# A minibinder against a Chitinophagaceae 3-hydroxyacyl-ACP dehydratase

A lysine stood out in the binding site on this 3-hydroxyacyl-ACP dehydratase from Chitinophagaceae, placing a positive charge between a leucine and a phenylalanine on one strand. A 63-residue minibinder was modelled against that strand and the nearby helix. All structures and outcomes here came from computation rather than measurement.

Target sequence: MLLENNFYTIESFANEEGIAKATIAINASHKIFEGHFPGAPVVPGVCMMQIIKEFLEKALAGETRLSKADHLKFLAIINPAENNIANIEVKYKINESDIDVTAAITNSTATNFKMKAQFILL

Starting binder: DKDKYVGTLYLFYGNDLYELRIDKDGNVVMIKESDKTPTKADNIKGKVKVDKDGDIYYQLEFN

Modelled complex:
Amino acid sequence: MLLENNFYTIESFANEEGIAKATIAINASHKIFEGHFPGAPVVPGVCMMQIIKEFLEKALAGETRLSKADHLKFLAIINPAENNIANIEVKYKINESDIDVTAAITNSTATNFKMKAQFILL
Amino acid sequence: DKDKYVGTLYLFYGNDLYELRIDKDGNVVMIKESDKTPTKADNIKGKVKVDKDGDIYYQLEFN
Repeated sequence: MLLENNFYTIESFANEEGIAKATIAINASHKIFEGHFPGAPVVPGVCMMQIIKEFLEKALAGETRLSKADHLKFLAIINPAENNIANIEVKYKINESDIDVTAAITNSTATNFKMKAQFILL
Repeated sequence: DKDKYVGTLYLFYGNDLYELRIDKDGNVVMIKESDKTPTKADNIKGKVKVDKDGDIYYQLEFN
């Protein structure tokens, strides 16, 4: 995993009936926040997308590739210096090699990111 | 015209970081952050939209 145990650590994970749920702790001291942004760290949108992909792959025990995104919504910033705990929900449905995904990242104050997408199981 | 792009987003693709620039016609230019070389991505289409609540969202399709 590109970000796991580097950008974030897993506090909890459960995968039941096509719903993967996790609580993560974001590494507020990560070097990416030196440039994004000095004095006010903001989790990049690309990292929120990659976190969803990593939890999907953990739930499936397999590698995937994004094939289509119907909705990528960046709704609220995450400042990990103020609050580094986030909740991840990945709802997925497998049809042969296609995976339909509906996912969200939330914290105690907001829904930060929402995704509706299709991945391909590699 | 430098303002032809209606949206940008970043994503990891093949473990590399890319900037995707989306124009009004749905064409995508990919810029690999490690070397900054832009490439027209003929296999990718993108859109920037606004939902009924006023929230901006992105659509992507990889062919």

Binder strand 6 paired with the target through backbone hydrogen bonds, from Y58, L60 and F62 to target L72, A69 and S67, respectively. Binder D51 formed a salt bridge with the lysine, target K73, while binder Y10, F12 and L17 gathered around target V46 on the helix.

Each design was compared with its parent, the best design up to that point. Residues belong to the binder unless marked as the target's.

## The paired strand and the helical patch

In the starting binder, L9F/R21K/I44V/Y58F sharply reduced predicted binding. Only position 58 steadily touched the target, and phenylalanine kept tyrosine's backbone bond to target L72 and its packing against target L72 and F74. The ring lost its hydroxyl, but the contacts did not explain the drop.

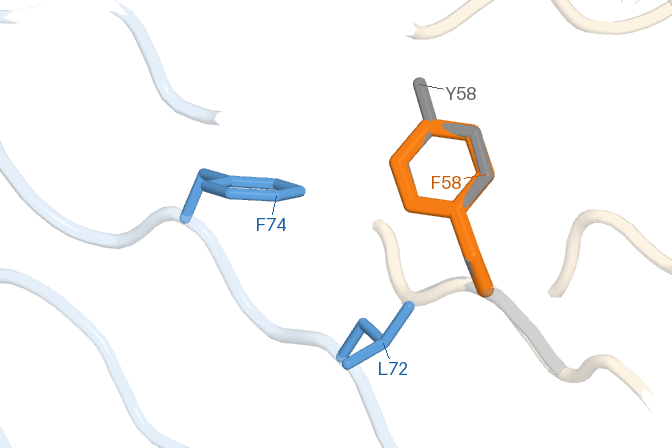
Y58F beside target L72 and F74, with the old side chain gray, the new one orange and target residues blue. Here and below, any dashes link polar atoms that lie close in one sampled model; a bond that most other predictions lack is treated as absent in the text.

Once L9I/Y13E/N15D was introduced, the modelled interaction stayed about the same, and the parent was kept. On strand 1, I9 gained contact with target M49 and F74, while E13 lost the tyrosine's contact with target R65. Loop residue D15 reached target L2. Gains and losses may have cancelled.

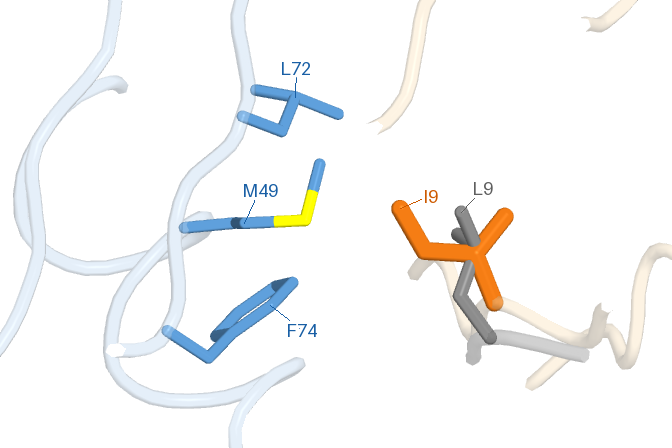
L9I with target M49, L72 and F74.

The D3S/L11I/N15D/I56Q design was predicted to associate more readily and became the parent. On strand 1, L11 had only grazed target V46 and M49, whereas I11 settled against that methionine, a plausible hydrophobic gain. S3 and D15 made no steady contact, position 56 stayed marginal, and Y13 lost target R65. No single change could be credited.

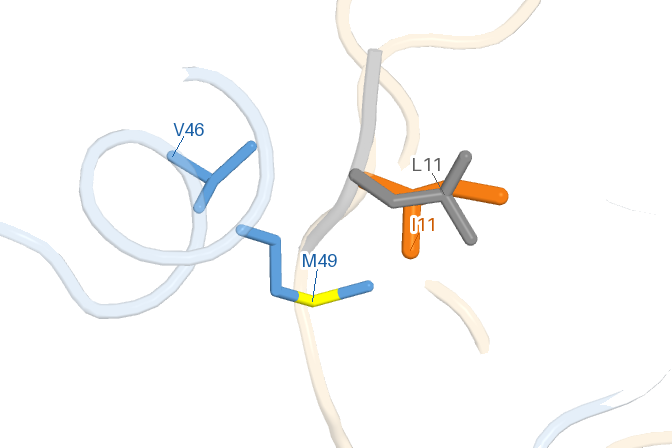
L11I with target V46 and M49.

Y57K/L60W/E61H seemed to hurt predicted binding badly. In the parent's strand 6, Y57 lay against target H71 and K73, L60 met target A69 and L72, and E61 brushed target S67 and K68. The variant could not be placed reliably, so charge repulsion near target K73 and crowding by tryptophan remained guesses.

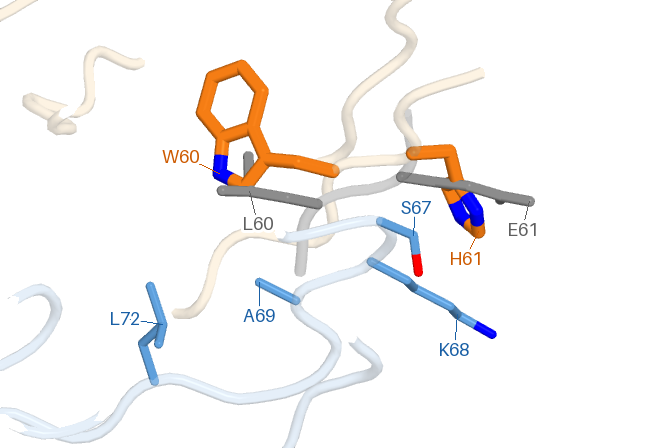
L60W/E61H with target S67, K68, A69 and L72.

Y58V/F62L was a computed setback. Both positions kept their backbone bonds, and L62 still rested against target L66 and S67. V58, however, no longer reached target F74, suggesting that the aromatic ring had supplied useful packing.

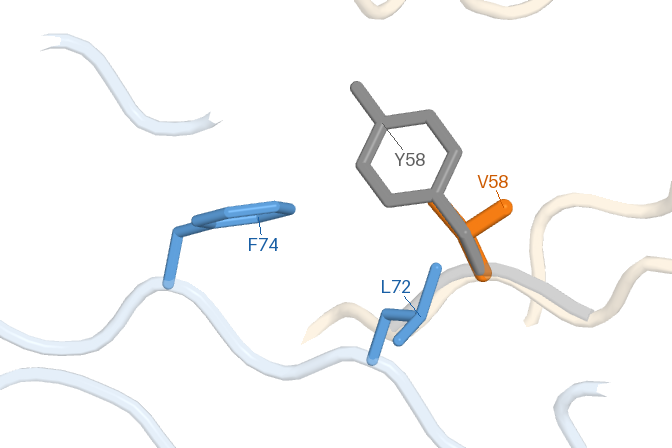
Y58V with target L72 and F74.

L9I/Y13E appeared beneficial to predicted binding and was carried forward. Where L9 had skimmed target M49, I9 nestled against target M49 and F74, although I11 lost its packing on the methionine. Position 13 had no steady contact before or after. These changes had been neutral alongside N15D in the starting binder; perhaps they helped here because Y13 no longer had a contact to lose.

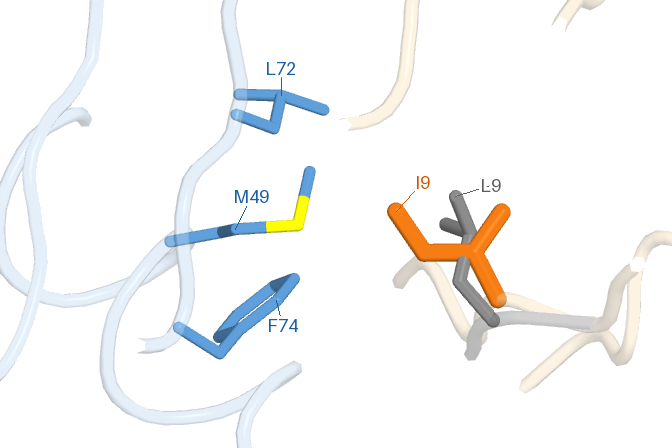
L9I with target M49, L72 and F74.

## Positions outside the contact surface

In this binder, M30K/D35E did not appreciably alter predicted binding and was not kept. Neither position, on strand 3 and in a loop respectively, steadily touched the target with either side chain.

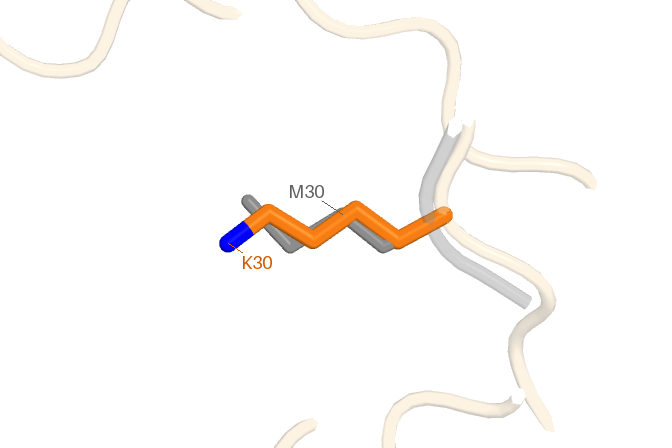
M30K, with no target residue close enough to draw.

With K2Y/V50I introduced, the modelled interaction weakened. Loop position 2 and position 50 on strand 5 made no lasting target contact before or after, leaving the loss unexplained.

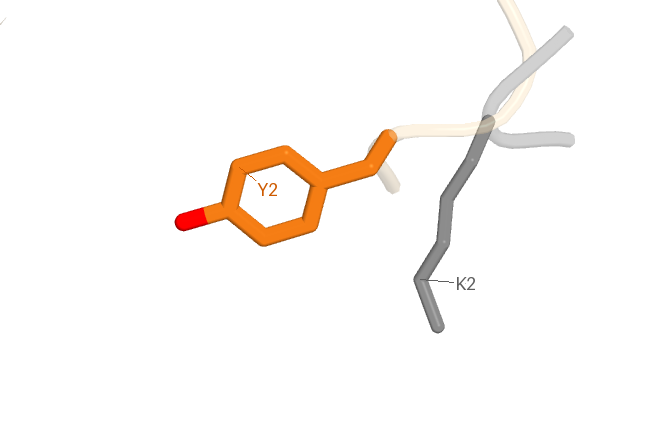
K2Y, with no target residue close enough to draw.

The R21F/V29E/K40P design was expected to bind more readily than the parent and replaced it. These positions, on strand 2, strand 3 and a loop, stayed out of steady contact, and I9 lost its packing against target M49. An effect on the binder's own fold was possible, but the contacts did not account for the gain.

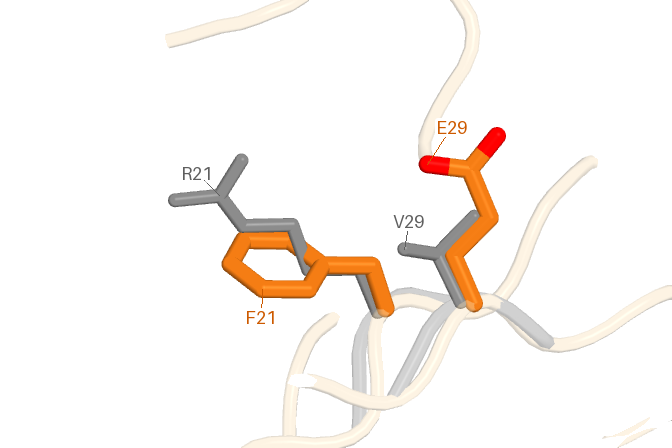
R21F/V29E, with no target residue close enough to draw.

## Strand 6 and the salt bridge

K32L/Y58F seemed very damaging to computed binding. Position 32 on strand 3 made no steady contact, and F58 again preserved the contacts with target L72 and F74. A second large loss with different companions cast suspicion on removing the hydroxyl, though no target partner for it was evident.

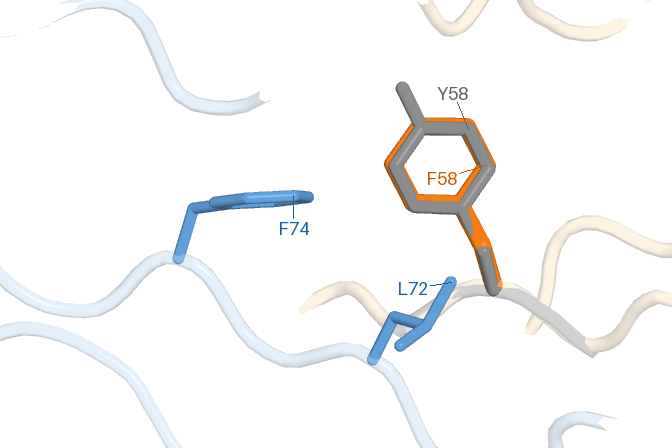
Y58F with target L72 and F74.

Q56E/Y57V/Y58A was a major predicted setback. Q56 had been peripheral, but the two tyrosines had covered target H71 through F74. The variant had no dependable bound arrangement, plausibly because valine and alanine were too small to cover that stretch.

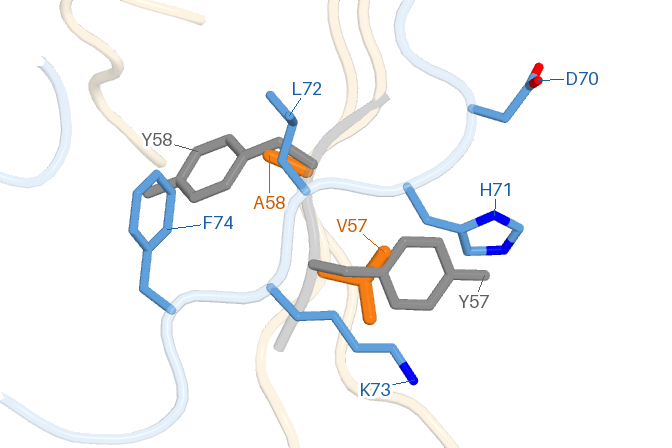
Y57V/Y58A with target D70, H71, L72, K73 and F74.

F12D/Q59H/L60I appeared strongly detrimental to modelled binding. In the parent, F12 sat against target L2, V46 and Q50, Q59 hydrogen-bonded to the backbone of target D70, and L60 paired with target A69. The variant's placement was uncertain. A charged aspartate in the largely nonpolar setting of F12 was one likely cost.

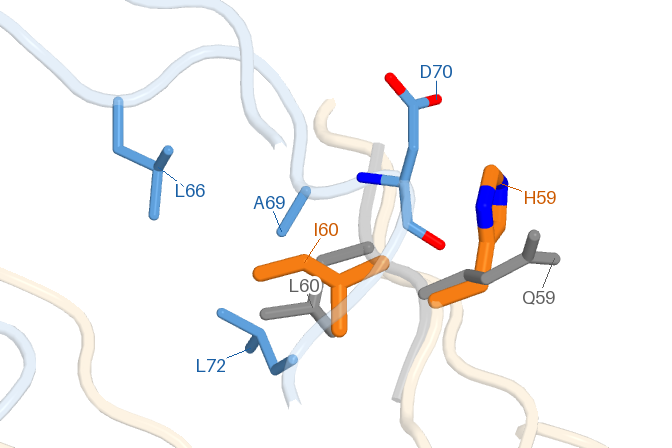
Q59H/L60I with target L66, A69, D70 and L72.

In this binder, L17A/D51W greatly reduced predicted binding. The changes shortened the strand 2 leucine that touched target V46 and removed the strand 5 carboxylate that paired with target K73. No trustworthy complex emerged, and either loss could have been responsible.

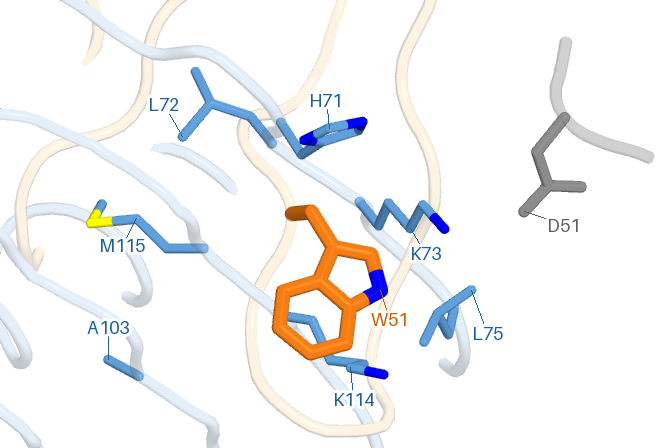
D51W laid onto the parent's pose, with nearby target residues including H71, K73, L75 and K114.

Once F12L/Y57L/F62V was introduced, the computed interaction weakened severely. Smaller aliphatic groups replaced the rings that had met target V46 (F12), target H71 (Y57) and target L66 (F62). The binder's position became uncertain, hinting that hydrophobicity alone could not replace their size and shape.

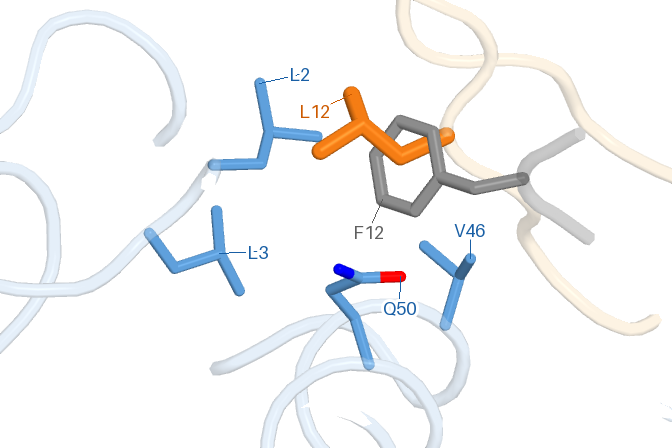
F12L with target L2, L3, V46 and Q50.

The I9D/D15N/Y57H/Q59L design was predicted to associate far less readily. It put a charge where I9 had met target F74 and removed the amide of Q59, which had bonded to target D70. It also altered the residues touching target L2 and H71. Without a reliable model of the complex, these remained possible causes only.

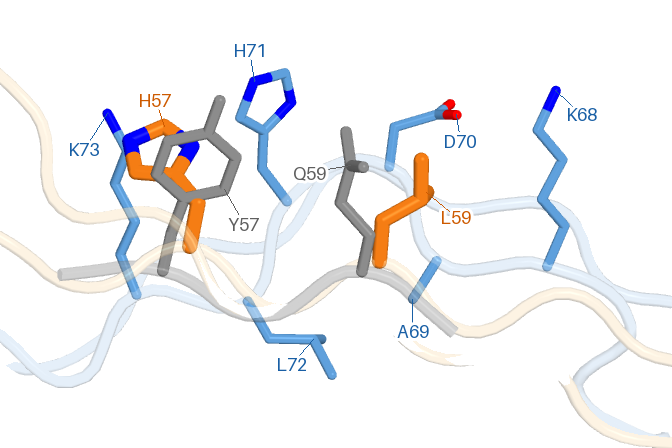
Y57H/Q59L laid onto the parent's pose, with target K68 through K73.

## Aromatic positions across the interface

Y57E/Y58F seemed to hurt predicted binding greatly. E57 stayed against target H71 and K73 and added a hydrogen bond to the histidine, while F58 kept the tyrosine's contacts. The contacts did not explain the loss, but it matched the earlier designs carrying Y58F.

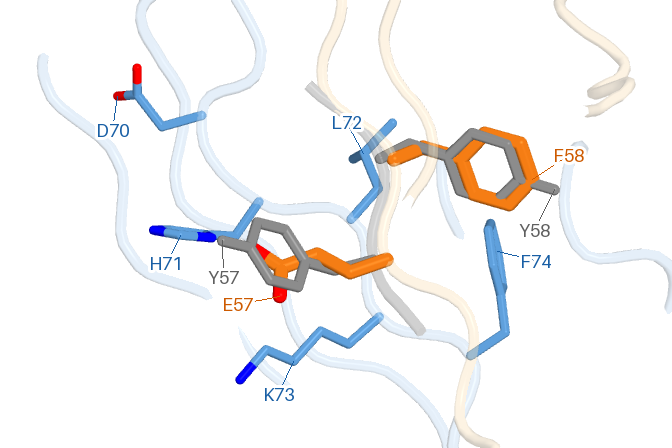
Y57E/Y58F with target D70 through F74.

Y10F/L60W was a large computed setback. F10 still touched target V46. W60 kept its backbone bond and spread across target M49, L66, A69 and L72, while I9 gained target M49 and E61 gained target K68. However, packing was lost between Y58 and target L72, F62 and target L66, and D15 and target L2. The bulky indole may have displaced its neighbours.

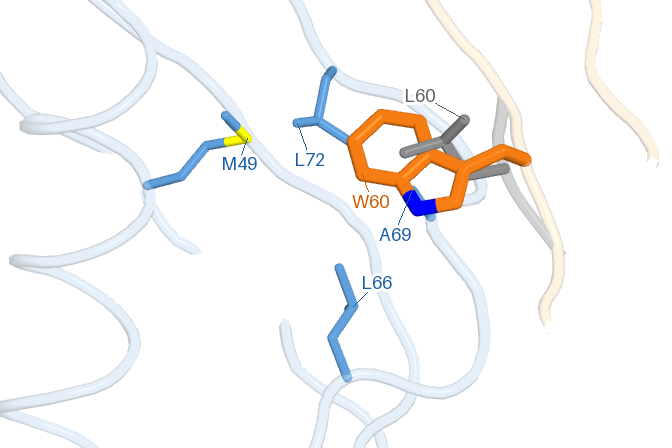
L60W with target M49, L66, A69 and L72.

F12A/D55K appeared highly detrimental to predicted binding. A12 only grazed target V46 and Q50, and both it and D15 lost target L2. On strand 6, K55 gave up the aspartate's contact with target L75. Lost packing at either site, or added positive charge near target K73, could have contributed.

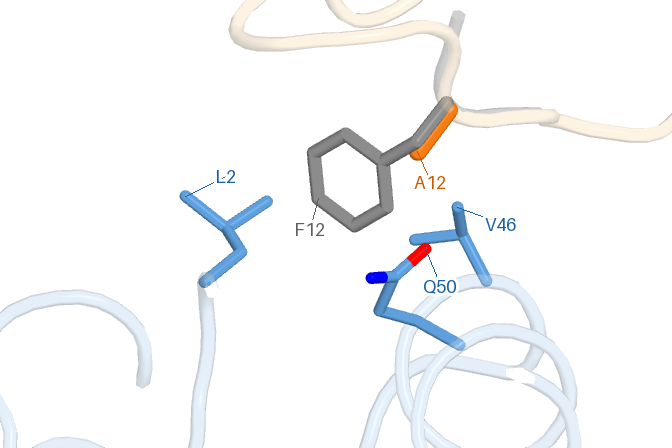
F12A with target L2, V46 and Q50.

In this binder, G7A/I11M/P40K/Y58F reduced modelled binding. Positions 7 and 40 made no steady contact, M11 only brushed the target, and F58 retained target L72 and F74. I9 regained target M49 while L60 lost target L72. Y58F was again a suspect, although the drop was smaller than in the other designs containing it.

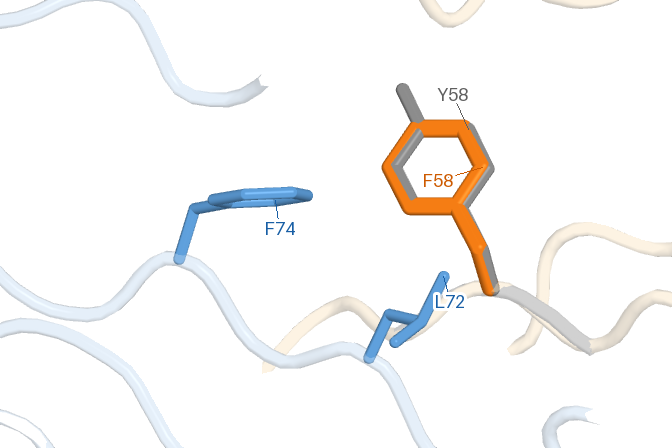
Y58F with target L72 and F74.

## The whole interface

The best design was the one produced by R21F/V29E/K40P, which also inherited D3S/L11I/N15D/I56Q and L9I/Y13E. It was predicted to bind far better than the start, and its interface was modelled with confidence.

Final binder: DKSKYVGTIYIFEGDDLYELFIDKDGNVEMIKESDKTPTPADNIKGKVKVDKDGDQYYQLEFN

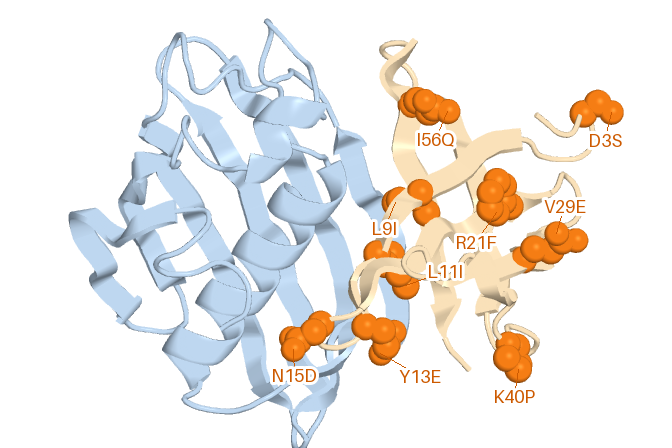
The final complex, with the target pale blue, the binder pale orange and side chains that differ from the start as orange spheres.

The predictions favored a binder strand paired with target S67, A69 and L72 through the backbones of F62, L60 and Y58. Along it, they preferred tyrosines at 57 and 58, a hydrogen-bonding glutamine at 59, a moderately sized leucine at 60 and phenylalanine at 62. Beside it, the favored design kept acidic D51 opposite target K73 and D55 against target L75. Hydrophobic side chains covered the rest, with I9 on target F74 and Y10, F12 and L17 around target V46.

The predictions disfavored designs that shrank the interface rings, put aspartate at 9 or 12, placed tryptophan at 51 or 60, or introduced lysine at 55 or 57. Every design that replaced Y58 fared worse, even with phenylalanine. Because changes always came in groups, these preferences were inferences, best supported where the same result recurred with different companions.